Designing an antibody against a ChsH2 C-terminal OB-fold domain-containing protein

The starting design is an antibody Fv that meets its target, a ChsH2 C-terminal OB-fold domain-containing protein, with both its heavy chain (HC) and light chain (LC). All structures and binding effects here are predicted by computation, not measured in a laboratory.

Target: METLLKPTLYTSEGALLGGRCTCGHVFFPMQGHGCEVCGRHGADLQPMALTGRGKLLSSTVVHLHADKARATPFTIGKIALTDGPVVRTLLVDPVQQIAPGTEMVTALVPVGTGDDGSAILDLRFKPEH

Starting design: VH: QVQLQESGPGLVKPSETLSLTCTVSGFSVTSSNLHWVRQAPGKGLEWLGVIDYTGNIFYNTPFTSRLTISVDTSKNQFSLKLSSVTAADTAVYYCARSDPEGDGHWGQGTLVTVSS VL: EIVLTQSPDFQSVTPKEKVTITCRASQSVYAALHWYQQKPDQSPKLLIKHATQLASGIPSRFSGSGSGTDFTLTINSLEAEDAATYYCQQALVYPFTFGQGTKLEIK

Structure prediction before any mutation:
Amino acid sequence: METLLKPTLYTSEGALLGGRCTCGHVFFPMQGHGCEVCGRHGADLQPMALTGRGKLLSSTVVHLHADKARATPFTIGKIALTDGPVVRTLLVDPVQQIAPGTEMVTALVPVGTGDDGSAILDLRFKPEH
Amino acid sequence: QVQLQESGPGLVKPSETLSLTCTVSGFSVTSSNLHWVRQAPGKGLEWLGVIDYTGNIFYNTPFTSRLTISVDTSKNQFSLKLSSVTAADTAVYYCARSDPEGDGHWGQGTLVTVSS
Amino acid sequence: EIVLTQSPDFQSVTPKEKVTITCRASQSVYAALHWYQQKPDQSPKLLIKHATQLASGIPSRFSGSGSGTDFTLTINSLEAEDAATYYCQQALVYPFTFGQGTKLEIK
Repeated sequence: METLLKPTLYTSEGALLGGRCTCGHVFFPMQGHGCEVCGRHGADLQPMALTGRGKLLSSTVVHLHADKARATPFTIGKIALTDGPVVRTLLVDPVQQIAPGTEMVTALVPVGTGDDGSAILDLRFKPEH
Repeated sequence: QVQLQESGPGLVKPSETLSLTCTVSGFSVTSSNLHWVRQAPGKGLEWLGVIDYTGNIFYNTPFTSRLTISVDTSKNQFSLKLSSVTAADTAVYYCARSDPEGDGHWGQGTLVTVSS
Repeated sequence: EIVLTQSPDFQSVTPKEKVTITCRASQSVYAALHWYQQKPDQSPKLLIKHATQLASGIPSRFSGSGSGTDFTLTINSLEAEDAATYYCQQALVYPFTFGQGTKLEIK
């Protein structure tokens, strides 16, 4: 049994829950407030599942963090998703040097245990290899 | 071409263990989410469990005590064992692949009958 | 667990007519819903992924719509080969669940 930490952002299959505007712009996460390119809103913004694939643009190892619940060090990567959006997100443990341009794919990893003993999963990116 | 094929005994006695293997080709068992699904004769589809592409295994709640899913990377196979079977476990068993892109491929299925 | 309820359970339809099948989820599944076609004695075949995306090789007469809790599969001009049972499946979170199925027959 499992629970997603952020079920509005991704699925158990590793898809990212994004959107597409009728103007063609693809964005993440899904939101209805307004297209950042053309300003359309409401019904012009439609849910779109994104592939969970992309290329690493850059990464940063975080050694000190204000949120004490987050163990350090951890790595944040900037990922150009295949579907268009650029996202900043955690990379998979163990932390290691990953070259820019590396093909990346989502992975769901255990990050805790819920009140009912279920695993809590969160999304990471890792090299596709 | 992506292909999945179920194999195993078609007849299993009550109280024994049902054991099936899914042999895959066109992709590695380590590169996709691999599911077991069953369908009792004349009934709907019932999801049994998955081994995901990170190696985590998840079972549907009614089966957590009886079901084991495992993988053999050297043979490019994954397997199902369902213990303590009854007539209620008679079904066509399918293995299936899914991925984040939403693609899904199913085996042709194999009927397993639980009977004395 | 997320319960999916399809409607109708059964439908007999004349060729070339438009057919709609609905799927209602007991809680939001966002866009994470798939549609499958299963012909007699065959394995299920993916038709629509993530509520609206046509799967590879599927005729354009099939389409999907909806998000959240209410979803619709549409066949715009029914053909005889479309006689089958149709299932929705939520793909948001394990355990995955299926609707009870909708059997479609040709008059």

Numbering is sequential along each chain. Antibody residues carry HC or LC, and all others belong to the target.

HC Y53 hydrogen-bonds to the backbone of a target strand at T106 and A107, HC S98 hydrogen-bonds to loop residue E13, and HC E101 forms a salt bridge with R53. The LC's third binding loop, CDR-L3, lies against E2, L4, S12 and E13. This design is the first reference, and each variant is compared with the best design so far.

1. Problem: What does HC T54→N do in CDR-H2? Solution: Predicted binding is about the same. Asparagine keeps threonine's contact with A107 and adds a hydrogen bond to K126, which may only repay the cost of pulling these polar groups away from water. The reference stays.

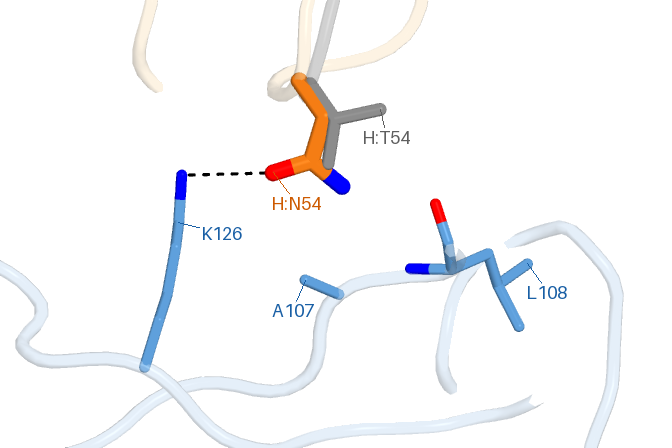
HC T54→N, with the old side chain gray, the new one orange, and target A107, L108 and K126 blue. Throughout, dashed lines are the polar contacts of just the one model drawn; only those that persist from model to model count as bonds in the text.

2. Problem: How does LC Y30→I fare in CDR-L1? Solution: The predicted effect is neutral. Tyrosine rests against L17 and M30, whereas the smaller isoleucine touches T8. One patch of packing seems about as useful as the other, and tyrosine is kept.

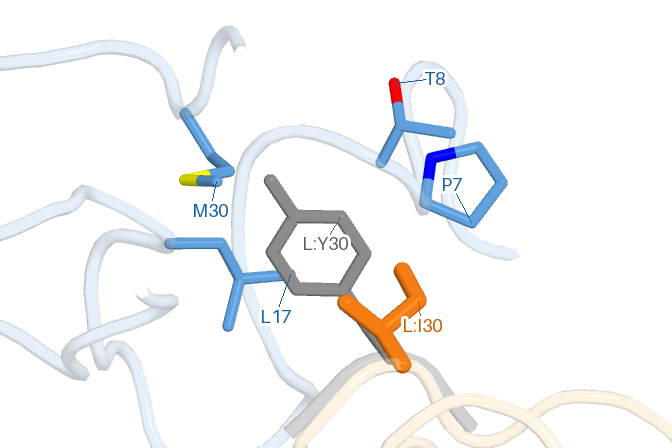
LC Y30→I with target P7, T8, L17 and M30.

3. Problem: What follows from HC F58→V in CDR-H2? Solution: Predicted binding hardly changes. Phenylalanine spans E2 and L121, while valine reaches only E2, and LC Y94 also lets go of E2. These lost contacts appear dispensable in this setting. The reference stands.

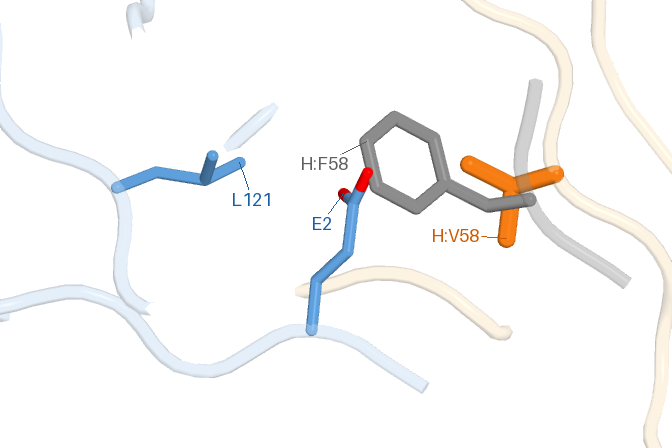
HC F58→V beside target E2 and L121.

4. Problem: What happens when LC Q53→F and LC L92→Q come together? Solution: The result is a predicted loss. The phenylalanine in CDR-L2 turns a glancing contact with M48 into packing. The glutamine in CDR-L3 keeps leucine's backbone bond to S12 and adds bonds to the backbone of P7 and Y10, but LC Y94 loses E2. The contacts do not show which replacement is responsible, and neither is kept.

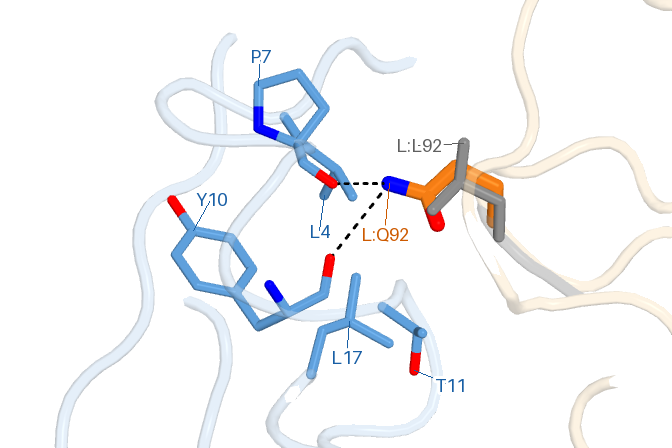
LC L92→Q among target L4, P7, Y10, T11 and L17.

5. Problem: What is the effect of HC Y59→F in CDR-H2? Solution: Predicted binding holds steady. Tyrosine only grazes M1, and phenylalanine has no lasting target contact, so the hydroxyl probably contributes little. The reference is unchanged.

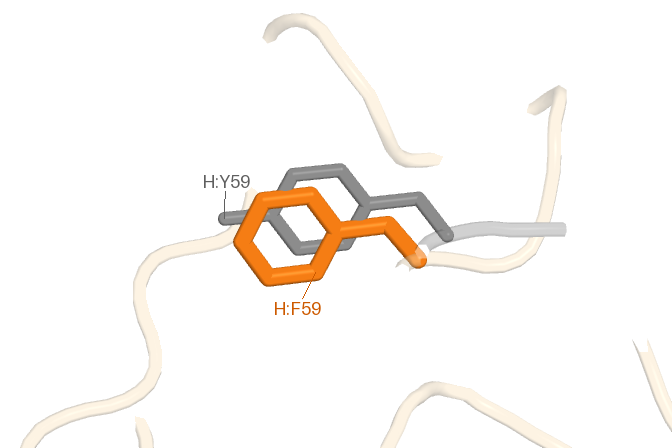
HC Y59→F, with no target residue near enough to draw.

6. Problem: How do LC V93→Y and LC Y94→S act together in CDR-L3? Solution: Predicted binding is far weaker. In the reference, LC V93 touches L4, while LC Y94 lies against E2 and S12 and bonds to them through its backbone. The variant cannot be placed reliably on the target, leaving its contacts and each replacement's share unknown. Both are dropped.

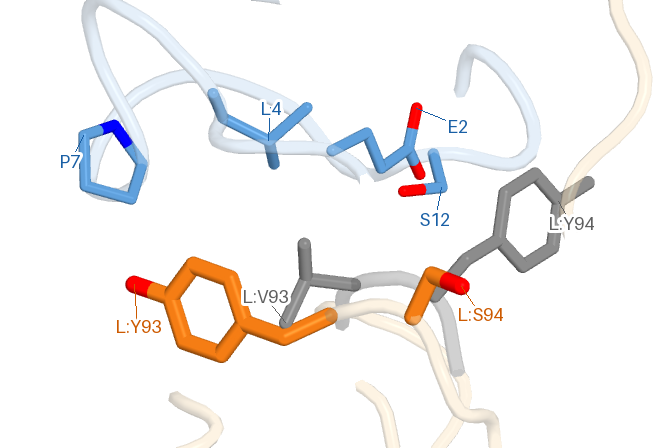
LC V93→Y and LC Y94→S laid onto the reference pose, near target E2, L4, P7 and S12.

7. Problem: What comes of pairing HC F58→D with HC P100→T? Solution: A large predicted loss follows, with no dependable pose. The ring that met E2 and L121 is gone, as is the CDR-H3 proline against E13 and G14. Aspartate might repel E2 and threonine might loosen the loop, but the effects cannot be separated. The reference stays.

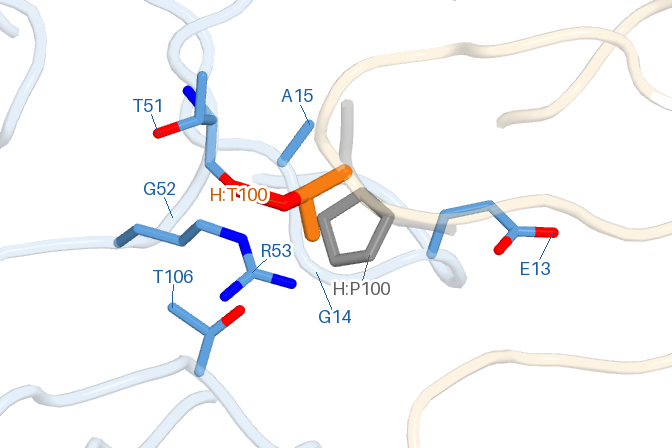
HC P100→T with target residues including E13, G14, A15 and T51.

8. Problem: What does LC Y94→L do alone? Solution: It is predicted to diminish binding sharply, and is discarded. The pose is too uncertain to read contacts from. Plausibly, a purely hydrophobic side chain is a poor partner for E2 and S12, the polar residues that tyrosine covers.

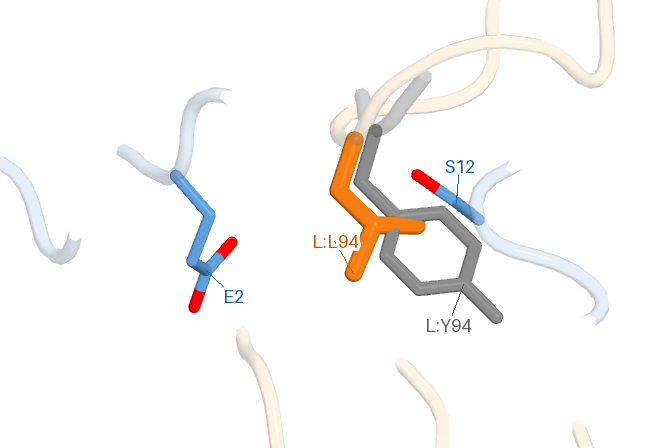
LC Y94→L beside target E2 and S12.

9. Problem: How does LC Y94→R fare? Solution: Predicted binding is stronger. Arginine still lies along E2 and bonds to it through the backbone, but now adds a salt bridge. That charge pairing probably outweighs the lost S12 contacts. Elsewhere, HC N33 gains a bond to the E13 backbone, while HC F58 leaves L121. This variant becomes the reference.

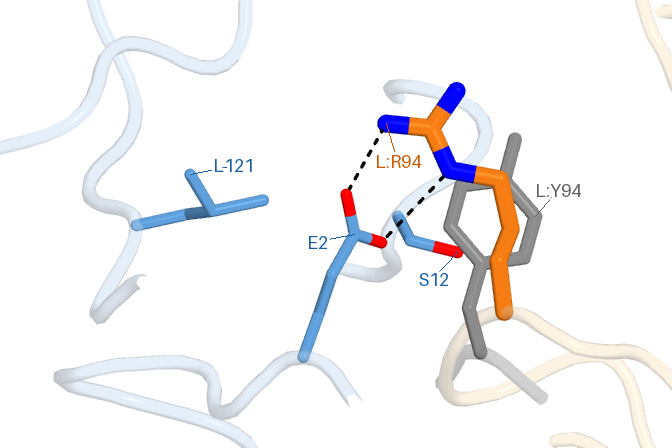
LC Y94→R with target E2, S12 and L121.

10. Problem: What happens when HC T54→N is combined with HC D99→N? Solution: The predicted effect is positive. HC N54 trades packing against A107 and K126 for hydrogen bonds to K126 and the T106 backbone. HC D99 had no stable contact and its replacement only brushes E13, though removing a negative charge near that glutamate may ease repulsion. HC T54→N alone was neutral, but on an earlier reference, so the credit remains unassigned. Both are carried forward.

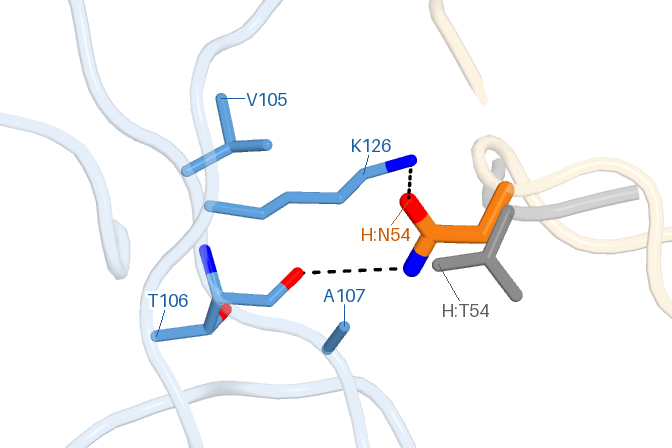
HC T54→N near target V105, T106, A107 and K126.

11. Problem: What does HC F58→N do? Solution: Predicted binding is weaker. The small polar amide scarcely reaches E2, where the ring was packed, and LC R94 loses its backbone bond to E2. New contacts from LC H34 and LC A91 to E13 apparently do not compensate. Phenylalanine stays.

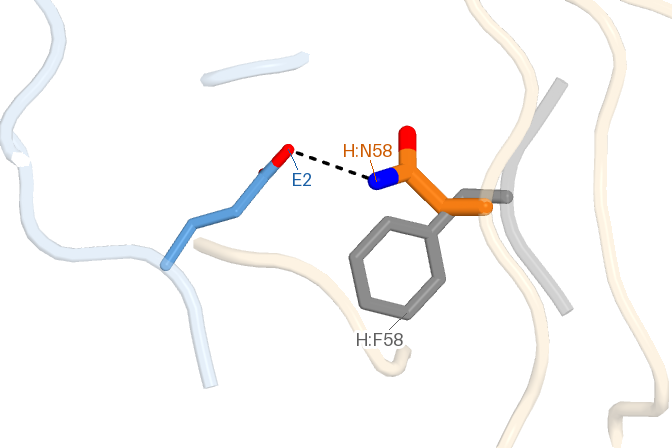
HC F58→N next to target E2.

12. Problem: What is the effect of LC A32→F in CDR-L1? Solution: It is predicted to boost binding. Alanine only skims T11, whereas phenylalanine settles against T11, A15, L17 and A49. The ring likely fills unused space over this largely hydrophobic patch. HC F58 also regains L121, and HC E101 recovers its salt bridge with R53. This is the new reference.

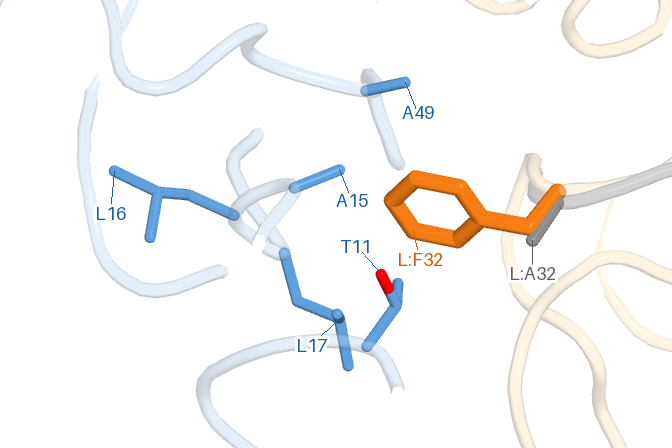
LC A32→F with target T11, A15, L16, L17 and A49, the old binder laid onto the new pose.

13. Problem: How does HC N99→Y play out in CDR-H3? Solution: It brings a predicted loss. Where asparagine just brushed E13, tyrosine presses against E13 and T51 and hydrogen-bonds to T106 and the T51 backbone. These extra contacts do not explain the result, although HC E101 loses its packing with T51, which may signal crowding. Asparagine is retained.

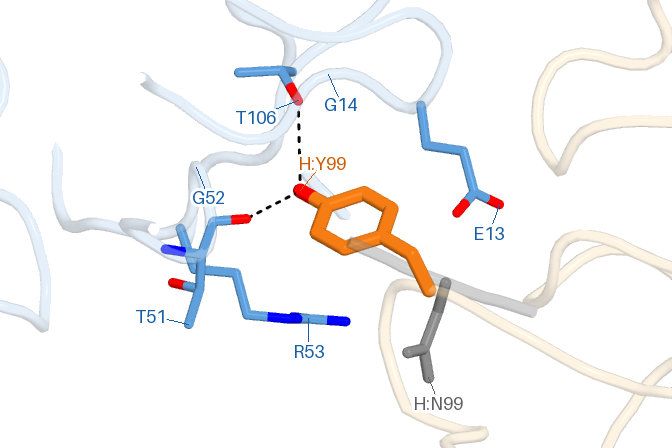
HC N99→Y among target residues including E13, T51, R53 and T106.

14. Problem: What do HC F58→V and LC F32→R do together? Solution: The predicted effect is strongly negative. Valine loses L121 and hardly meets E2, while arginine keeps only L17 from the patch its predecessor covered. The pose shifts, and the bonds from HC N54 to K126 and HC E101 to R53 break. A charge probably suits that patch poorly, but valine, though tolerated earlier, may contribute here. Neither is kept.

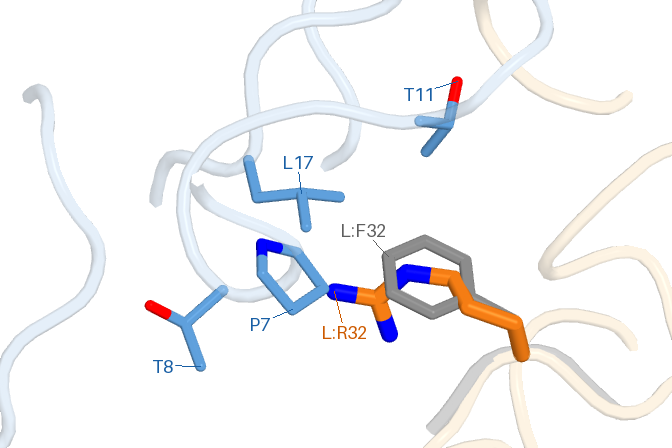
LC F32→R with target P7, T8, T11 and L17, the old binder laid onto the new pose.

15. Problem: What results from HC N33→R together with HC S98→N? Solution: Predicted binding is much weaker, and no trustworthy pose emerges. Both original residues hydrogen-bond to E13, from CDR-H1 and CDR-H3. Arginine could in principle pair with glutamate, but one or both larger side chains may not fit. The reference stands.

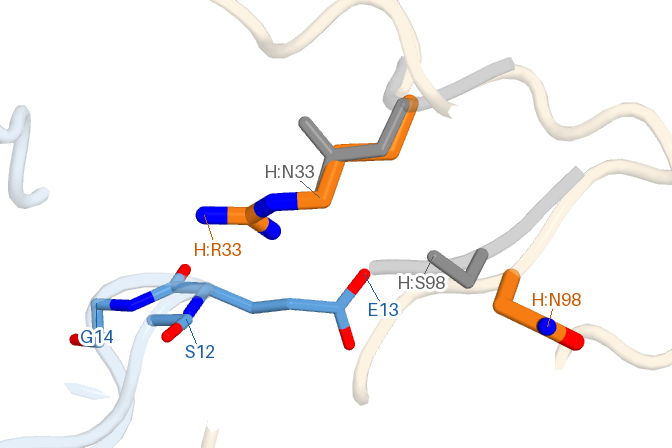
HC N33→R and HC S98→N laid onto the reference pose, near target S12, E13 and G14.

16. Problem: What does HC N56→V do in CDR-H2? Solution: The predicted effect is negative. Both side chains merely graze L108, so the local contacts offer no explanation. The cause may be indirect, since HC F58 leaves L121, LC R94 loses a bond to the S12 backbone, and LC P95 leaves M1. Asparagine stays.

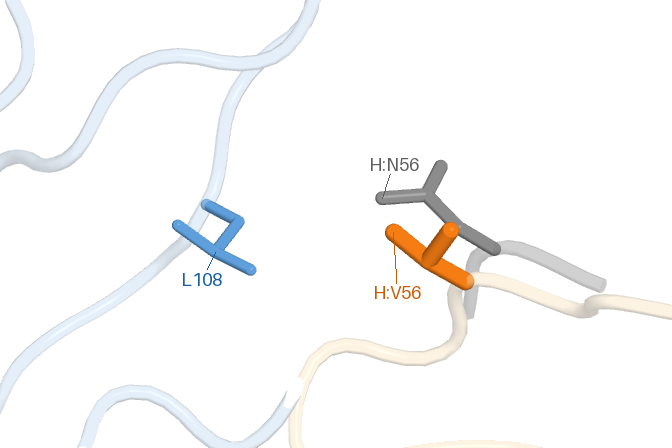
HC N56→V near target L108.

The best design is variant 12, which carries HC T54→N, HC D99→N, LC A32→F and LC Y94→R. Its predicted binding is far stronger than the starting design's, and its interface is modelled with confidence.

Final design: VH: QVQLQESGPGLVKPSETLSLTCTVSGFSVTSSNLHWVRQAPGKGLEWLGVIDYNGNIFYNTPFTSRLTISVDTSKNQFSLKLSSVTAADTAVYYCARSNPEGDGHWGQGTLVTVSS VL: EIVLTQSPDFQSVTPKEKVTITCRASQSVYAFLHWYQQKPDQSPKLLIKHATQLASGIPSRFSGSGSGTDFTLTINSLEAEDAATYYCQQALVRPFTFGQGTKLEIK

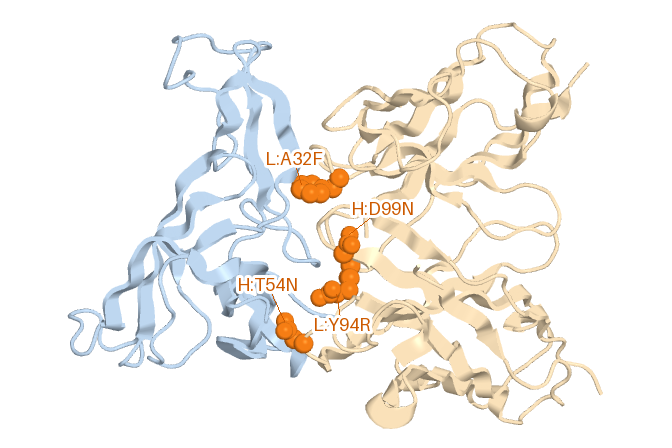
The whole final complex, with the target pale blue, the binder pale orange, and side chains that differ from the start as orange spheres.

What does this target want from a binder? The predictions most clearly favor a positively charged arginine at LC 94, facing E2, and a hydrophobic ring at LC 32, covering T11, A15, L17 and A49. They prefer a hydrophobic side chain at HC 58, near E2 and L121, and favor asparagines at HC 54 and HC 99 when introduced together. The best model also holds E13 with the small polar HC N33 and HC S98. Its links from HC Y53 to the T106 backbone and from HC E101 to R53 are untested by replacement.

The predictions argue against leucine at LC 94, asparagine at HC 58, valine at HC 56 and bulky tyrosine at HC 99. Paired replacements also suggest caution about a charge at LC 32, an acid at HC 58, and larger side chains at HC 33 and HC 98. Overall, the predictions favor matching each patch's charge and available space over simply adding contacts.